The target is an ASCH domain-containing protein from unclassified Candidatus Gracilibacteria.

Target sequence: MRTYLLNVQEPYKTFILNGEKTFEGRLNKGKFAEMKVGDFLKLENTREKFEIISKNIFANFSKMMENLGFEKVIPDAESIDDAVNNVYYKFYSPEDEKKFGVVAIEIKKI

Starting nanobody (VHH), numbered sequentially rather than by an antibody scheme: QVQLVESGGGLVQPGGSLRLSCAASGFTLSKYLASWVRQAPGEGFEWVSSIFKGRPRTDGDSAKGRFTTSRDDAKNTLYLQMSNLQPEDTGVYYCATYRRRSSGGFSESWGQGTQVTVSS

Folding the sequences together gives this model.
């Protein structure tokens, strides 16, 4: 059972803190590929701690949000296409997305 | 010109109440996540509450059902109603918003803060 320190940019850090965002989507590599259900997340510069209650792997961010609903992943997005093109692709290349795939981590405040 | 101006702070006795206001200009406040954040003397920033799409959240540990966040869209103003104030609530209270840029990333806007002092 491990605790991972996670740096999340605003506004998504605040969306997590306020319960609007319950899924964190990342490339399926590094510590995100290693995380398991029952592990914990701690957001940098906060006192709050979260439990990982589900983990699912998808081919890409679009498929992830089709399955989960984009509002729980990127609450301020207007559509799946908006979230992919104007949020995820600002941080991740489509090439890396194809290479690694995407992991969705469902979190619950404890 | 984007501006956030906090007001309503002051000196209050323990158990007292205050209503803070954050007047926004230069943008439509209701389109974006808006938060109250505070800083106690010699401490870092602590998230207090937020509102997005008319859904307020007051989920900071110290809020514990004592603070209520609301927004008046006609006045483009964010509110924080504080009750049962305690000395540990003393600090500077800021409102902050985050607006997505078309080029990617976010614009972050903060007010100057309003001082809240809870002291007998």
């Amino acid at each position: 059972m491990r605790t991972y320190l996670l740096n999340v940019q605003e506004p998504y850090k605040t969306f997590i803190l306020n319960g609007e965002k319950t899924f964190e989507g990342r490339l399926n590599k590094g510590k995100f590929a290693e995380m398991k259900v029952g592990d914990f997340l701690k957001l940098e510069n906060t006192r709050e701690k979260f439990e990982i209650i589900s983990k699912n792997i998808f081919a890409n961010f679009s498929k992830m949000m089709e399955n989960l609903g984009f509002e729980k992943v990127i609450p301020d997005a207007e559509s799946i296409d908006d979230a992919v093109n104007n949020v995820y692709y600002k941080f991740y290349s489509p090439e890396d997305e194809k290479k690694f795939g995407v992991v969705a981590i469902e979190i619950k405040k404890i | 010109q984007v501006q956030l101006v906090e007001s309503g702070g002051g000196l209050v006795q323990p158990g007292g109440s205050l209503r803070l206001s954050c007047a926004a200009s230069g943008f439509t406040l209701s389109k974006y996540l808006a938060s109250w954040v505070r800083q106690a003397p010699g401490e870092g920033f602590e998230w207090v509450s937020s509102i997005f799409k008319g859904r307020p959240r007051t989920d900071g540990d110290s809020a514990k059902g004592r603070f209520t966040t609301s927004r008046d869209d006609a006045k483009n103003t964010l509110y924080l109603q504080m009750s049962n104030l305690q000395p540990e609530d003393t600090g500077v209270y800021y409102c902050a918003t985050y607006r997505r840029r078309s080029s990617g990333g976010f614009s972050e806007s903060w007010g100057q803060g309003t001082q809240v002092t809870v002291s007998s």

All structures and binding effects described here are computed predictions, not measurements.

## Design 1: L33E

The binder's L33, in CDR1, packs against P11, T14 and F15 on a target helix. Should the binder carry L33E, its affinity is predicted to fall sharply.

The model finds no reliable binding position for this variant. A likely reason is that glutamate puts a charge against a largely nonpolar patch, where it sheds water without gaining a partner. The starting design remains the current lead.

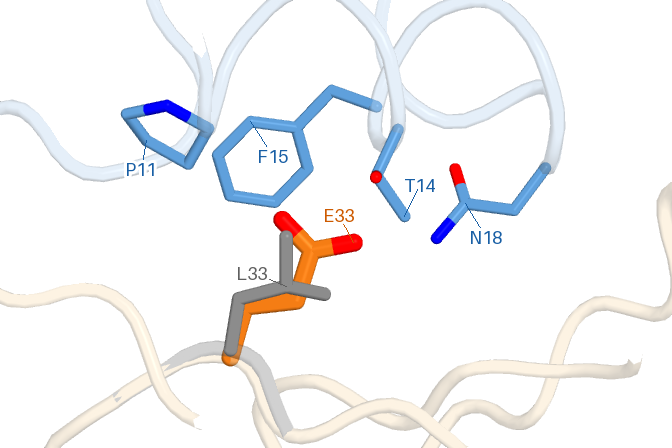
Close-up of L33E near target P11, T14, F15 and N18, with the old side chain in gray, the new one in orange and target residues in blue. In every panel, a dashed line is a polar contact in that particular model; only those that persist from model to model count as bonds in the text.

## Design 2: L33I+S103H

This pairs another replacement for L33, the contact to target P11, T14 and F15, with an edit at CDR3's S103, which has no consistent contact. If the binder undergoes L33I+S103H, the complex is expected to form much less readily.

No dependable pose emerges, and neither edit is kept. Isoleucine is as hydrophobic as leucine but branches closer to the backbone, so shape may matter here, although the histidine could also be responsible.

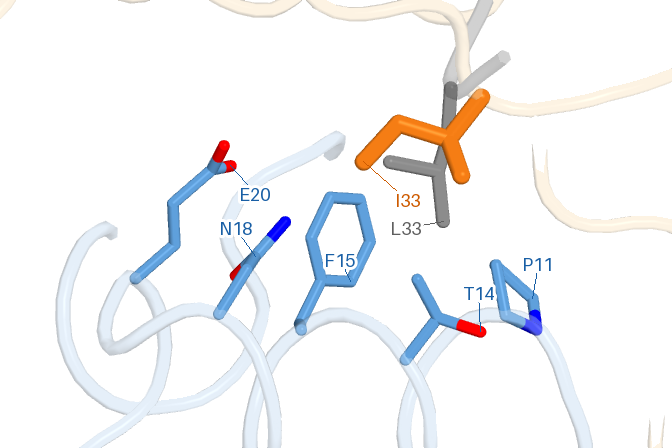
L33I near target P11, T14, F15, N18 and E20.

## Design 3: L33F+Y98F

Both edited binder residues touch target P11, with L33 also reaching T14 and F15, and CDR3's Y98 reaching E10. The L33F+Y98F change is predicted to hurt binding badly.

The binder can no longer be placed with confidence, so the current lead stays. Phenylalanine may be too bulky at 33, or the hydroxyl at 98 may matter; this pair cannot tell us which.

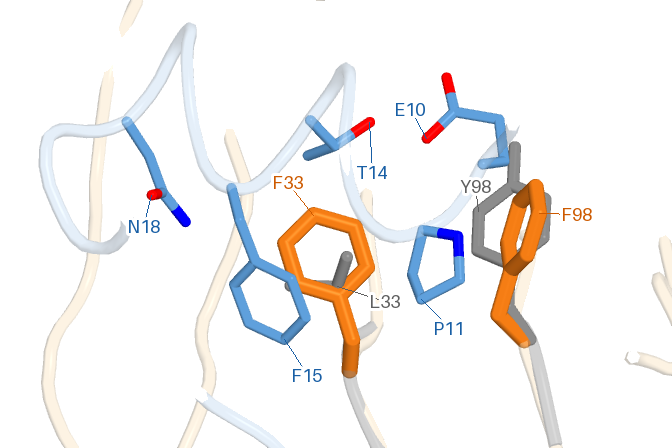
L33F+Y98F near target E10, P11, T14, F15 and N18.

## Design 4: F52L+R100T

The binder's F52, in CDR2, rests against target F15, P75 and D76. R100, in CDR3, lies against D76 and V87 and forms salt bridges with D76 and D82. F52L+R100T makes predicted binding far weaker.

The complex has no convincing arrangement, and the pair is dropped. Losing an aromatic face or losing the charge that pairs with two aspartates could each account for that.

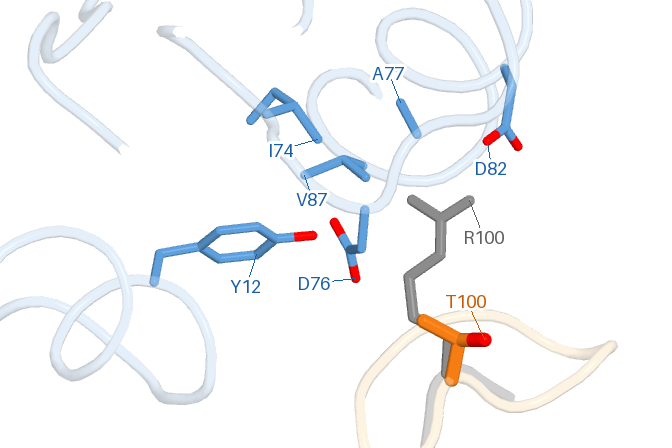
R100T near target Y12, D76, D82 and V87.

## Design 5: S50H

S50, in the binder's CDR2, hydrogen-bonds to target N18. Should the binder carry S50H, its computed affinity drops steeply.

The variant has no reliable pose and is discarded. Histidine can hydrogen-bond too, but its ring probably does not fit where a small hydroxyl does, since the binder's W47 and R57 also press against N18.

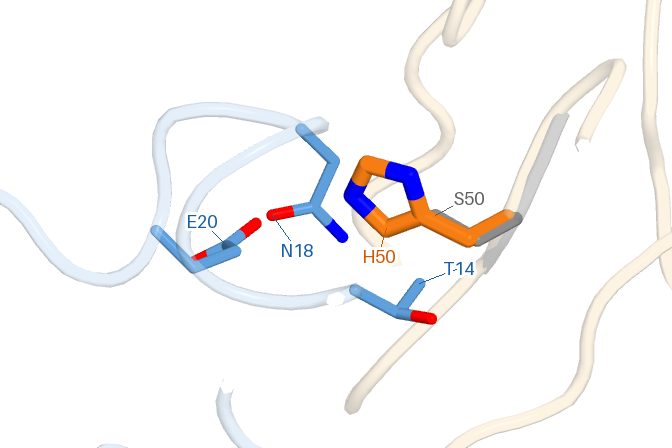
S50H near target T14, N18 and E20.

## Design 6: S50G+R100N

These edits replace the binder's hydrogen-bond partner for target N18 and its salt-bridge partner for D76 and D82. If the binder undergoes S50G+R100N, the modelled complex forms far less readily.

The binding position becomes uncertain, and the current lead stands. Glycine has no hydroxyl, and asparagine is short and neutral, so two polar anchors probably go at once. Their separate costs are unknown.

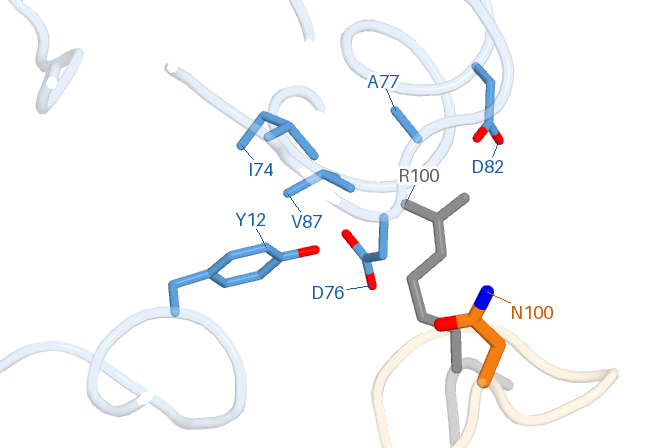
R100N near target Y12, D76, D82 and V87.

## Design 7: D59L

The binder's D59, in CDR2, makes a backbone hydrogen bond to K109 on a target strand. The D59L change is predicted to be roughly neutral for binding.

L59 gives up that bond and settles against target L17 and N18, while the binder's framework residue W47 gains contact with K13 and a hydrogen bond to T14. The gains and the loss may simply cancel. The edit is not carried forward.

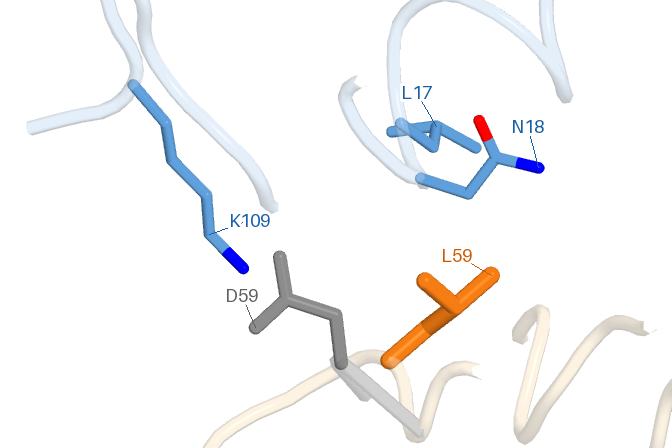
D59L near target L17, N18 and K109.

## Design 8: F52L

Here F52, the binder's contact to target F15, P75 and D76, changes alone. F52L makes binding much weaker in the prediction.

No trustworthy pose remains, so F52 stays. Leucine is hydrophobic, but it probably cannot span helix residue F15 and loop residue P75 as a flat ring does. This edit would be enough to explain design 4, which therefore says little about R100T.

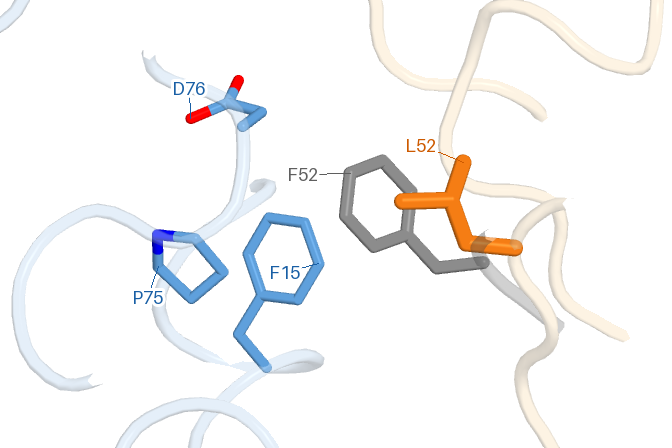
F52L near target F15, P75 and D76.

## Design 9: R57L+R100W

The binder's R57, in CDR2, lies against target N18 and hydrogen-bonds to its backbone, while R100 pairs with D76 and D82. Should the binder carry R57L+R100W, its affinity is expected to fall a long way.

The model cannot settle on a complex, and both arginines stay. Hydrophobic bulk is probably a poor substitute for charged hydrogen-bond donors at these polar sites, though neither edit can be blamed individually.

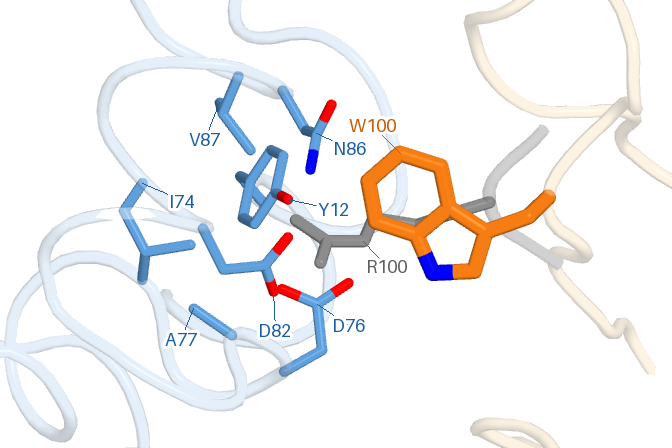
R100W near target Y12, D76, D82, N86 and V87.

## Design 10: D59S

This is another replacement for the binder's D59, whose backbone hydrogen-bonds to target K109. If the binder undergoes D59S, the complex is predicted to form more readily.

S59 loses that bond and only grazes target E48, so its contacts do not explain the gain. Removing a negative charge near E48 may help, but leucine removes it too and only breaks even, so being small or polar may also count. The D59S variant becomes the current lead.

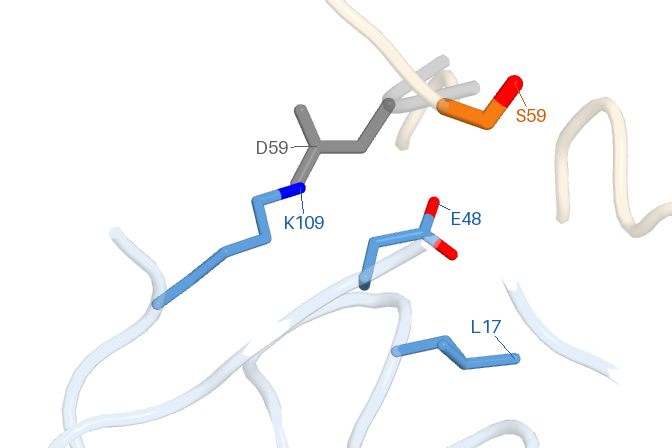
D59S near target L17, E48 and K109.

## Design 11: E108H

In the current lead, CDR3's E108 just brushes target E10. The E108H change helps predicted binding.

H108 touches E10 just as lightly. The likely benefit is electrostatic: two glutamates repel each other, and a mostly neutral histidine relieves that without needing a close fit. The current lead now carries D59S+E108H.

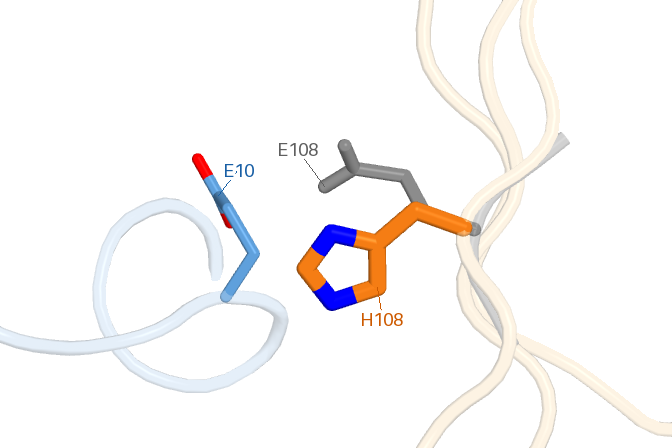
E108H near target E10.

## Design 12: R100V+F106D

In the current lead, R100 forms a salt bridge with target D82, and F106, also in CDR3, sits against P11 and Y12. R100V+F106D makes computed binding far weaker.

No credible pose is found, and the pair is left behind. Valine cannot form the salt bridge, and aspartate swaps a ring for a negative charge on an already acidic face of the target. Either could be costly.

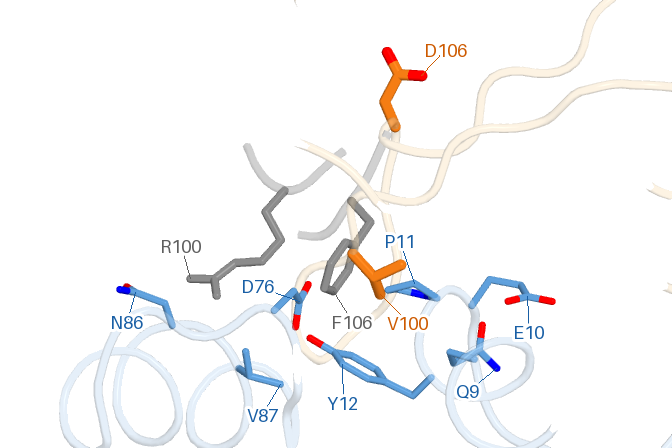
R100V+F106D near target E10, P11, Y12, D76 and V87.

## Design 13: Y98V

The binder's Y98 lies against target E10 and P11. Should the binder carry Y98V, its modelled affinity falls sharply.

The variant lacks a dependable pose, so tyrosine stays. Aromatic rings pack well against proline, and valine is probably too short to cover the same surface.

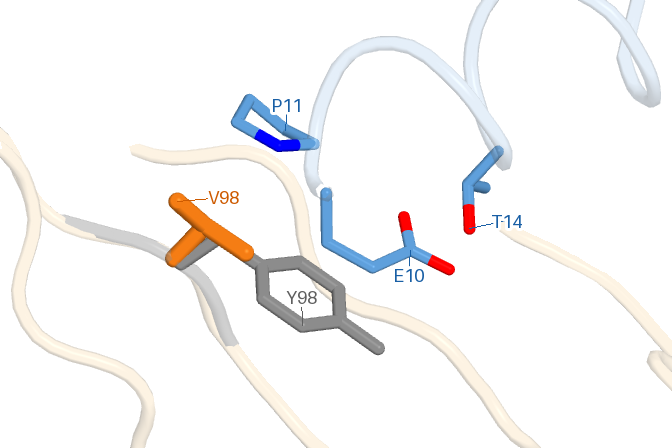
Y98V near target E10, P11 and T14.

## Design 14: Y98S+R100P

Two CDR3 contacts change together: Y98 against target E10 and P11, and R100 with its salt bridge to D82. If the binder undergoes Y98S+R100P, the complex is expected to form much less readily.

The binder cannot be positioned reliably, and the current lead is unchanged. Serine keeps a hydroxyl but lacks tyrosine's reach, while proline removes the charge and may distort the loop. Both could contribute.

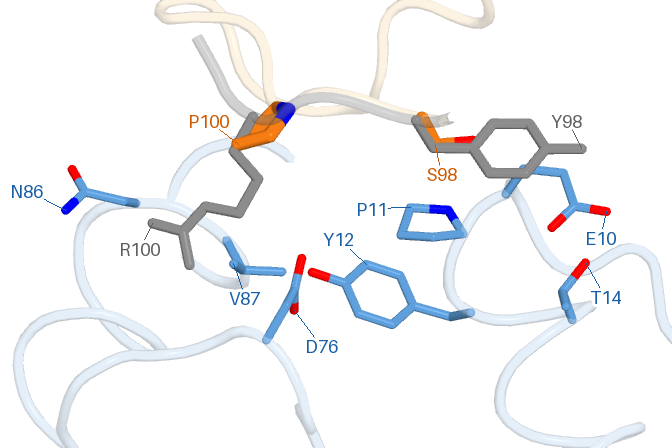
Y98S+R100P near target E10, P11, Y12, D76 and V87.

## Design 15: R57Y

In the current lead, R57 touches target N18, hydrogen-bonds to its backbone and forms a salt bridge with E20. The R57Y change is predicted to hurt binding severely.

Y57 still reaches the site, lying against N18 and E20 and hydrogen-bonding to E20. However, both the salt bridge and the bond to the N18 backbone are gone, which suggests that neutral contact cannot replace them. R57 stays.

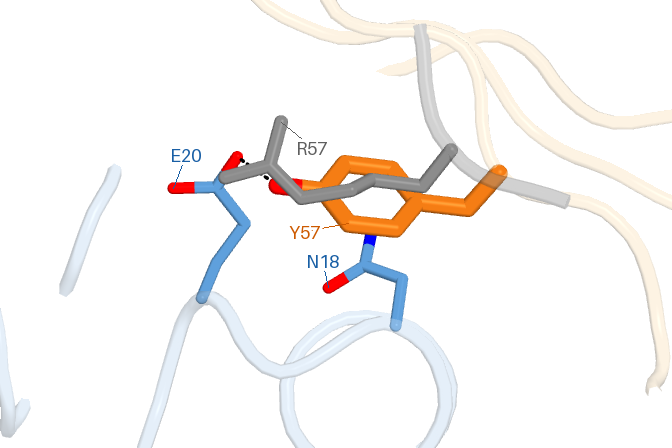
R57Y near target N18 and E20.

## Design 16: G105T+F106Y

In the binder's CDR3, G105 has no lasting contact with the target, and F106 rests on P11 and Y12. G105T+F106Y makes predicted binding stronger.

Y106 keeps both contacts, adds one with target D76 and hydrogen-bonds to Y12 and D76, while T105 skims K90. Elsewhere in the binder, R100 regains its packing against D76 and L33 loses touch with P11. The new hydroxyl at 106 is a plausible cause, but threonine might also steady the loop, and neither edit is tested alone. Both join D59S+E108H in the current lead.

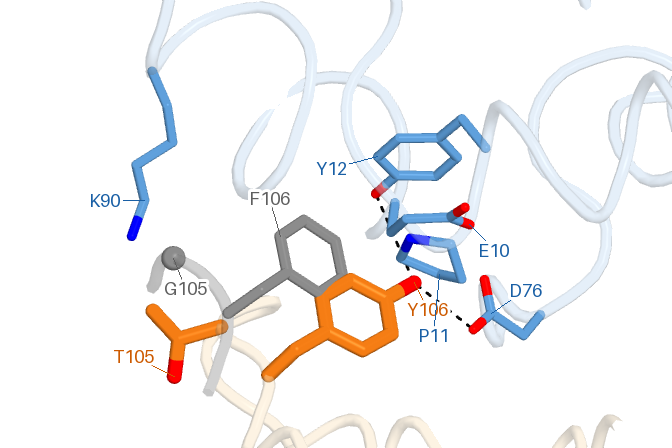
G105T+F106Y near target P11, Y12, D76 and K90.

## Design 17: R100I

In the current lead, R100 lies against target D76 and forms salt bridges with D76 and D82. Should the binder carry R100I, its affinity is predicted to drop steeply.

I100 makes no consistent contact, and although the binder's L33 recovers its contact with P11, that does not compensate. With R100 changed alone, the loss points to a need for a long, positive side chain, which fits every earlier design that replaces it. The edit is not kept.

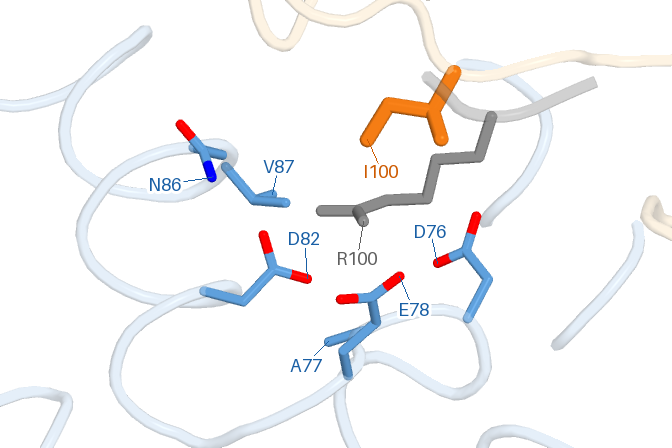
R100I near target D76, D82, N86 and V87.

## What this target wants from a binder

The best design is design 16, carrying D59S+G105T+F106Y+E108H. It is predicted to bind far better than the start, with a confidently modelled interface.

Final sequence: QVQLVESGGGLVQPGGSLRLSCAASGFTLSKYLASWVRQAPGEGFEWVSSIFKGRPRTSGDSAKGRFTTSRDDAKNTLYLQMSNLQPEDTGVYYCATYRRRSSGTYSHSWGQGTQVTVSS

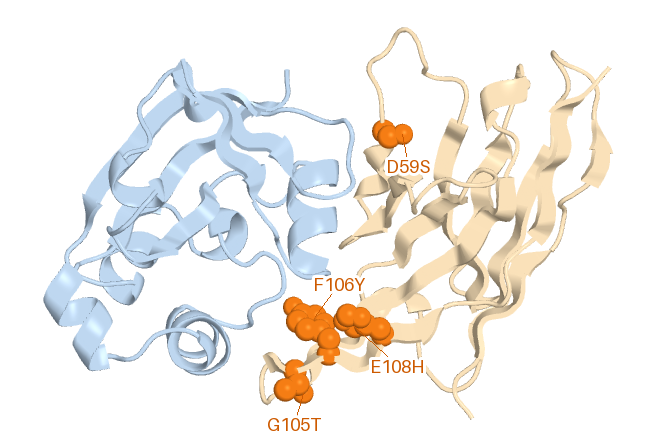
The final complex, with the target in pale blue, the binder in pale orange and side chains that differ from the start as orange spheres.

The predictions favor close nonpolar packing along the target helix from P11 to N18. On the binder, that means leucine at 33 against T14 and F15, phenylalanine at 52 across F15 and P75, and tyrosine at 98 against E10 and P11. Tyrosine suits 106, where it covers P11 and Y12 and hydrogen-bonds to Y12 and D76, though its predicted benefit is only seen together with T105. Position 50 appears to need a small hydrogen-bonding side chain for N18.

Around that patch, the predictions favor positive charge facing the target's acids: binder R100 for D76 and D82, and R57 for E20. At the edges, they prefer serine at 59 and histidine at 108 to the original acidic residues. The binder's W47 also packs along the helix, R55 pairs with target E20, E46 pairs with target R47, and S102 makes a backbone hydrogen bond to N86, but none of these is tested by an edit.

The predictions argue against a charge at 33, extra bulk at 50, smaller aliphatic replacements for the rings at 52 and 98, and neutral replacements for the arginines at 57 and 100.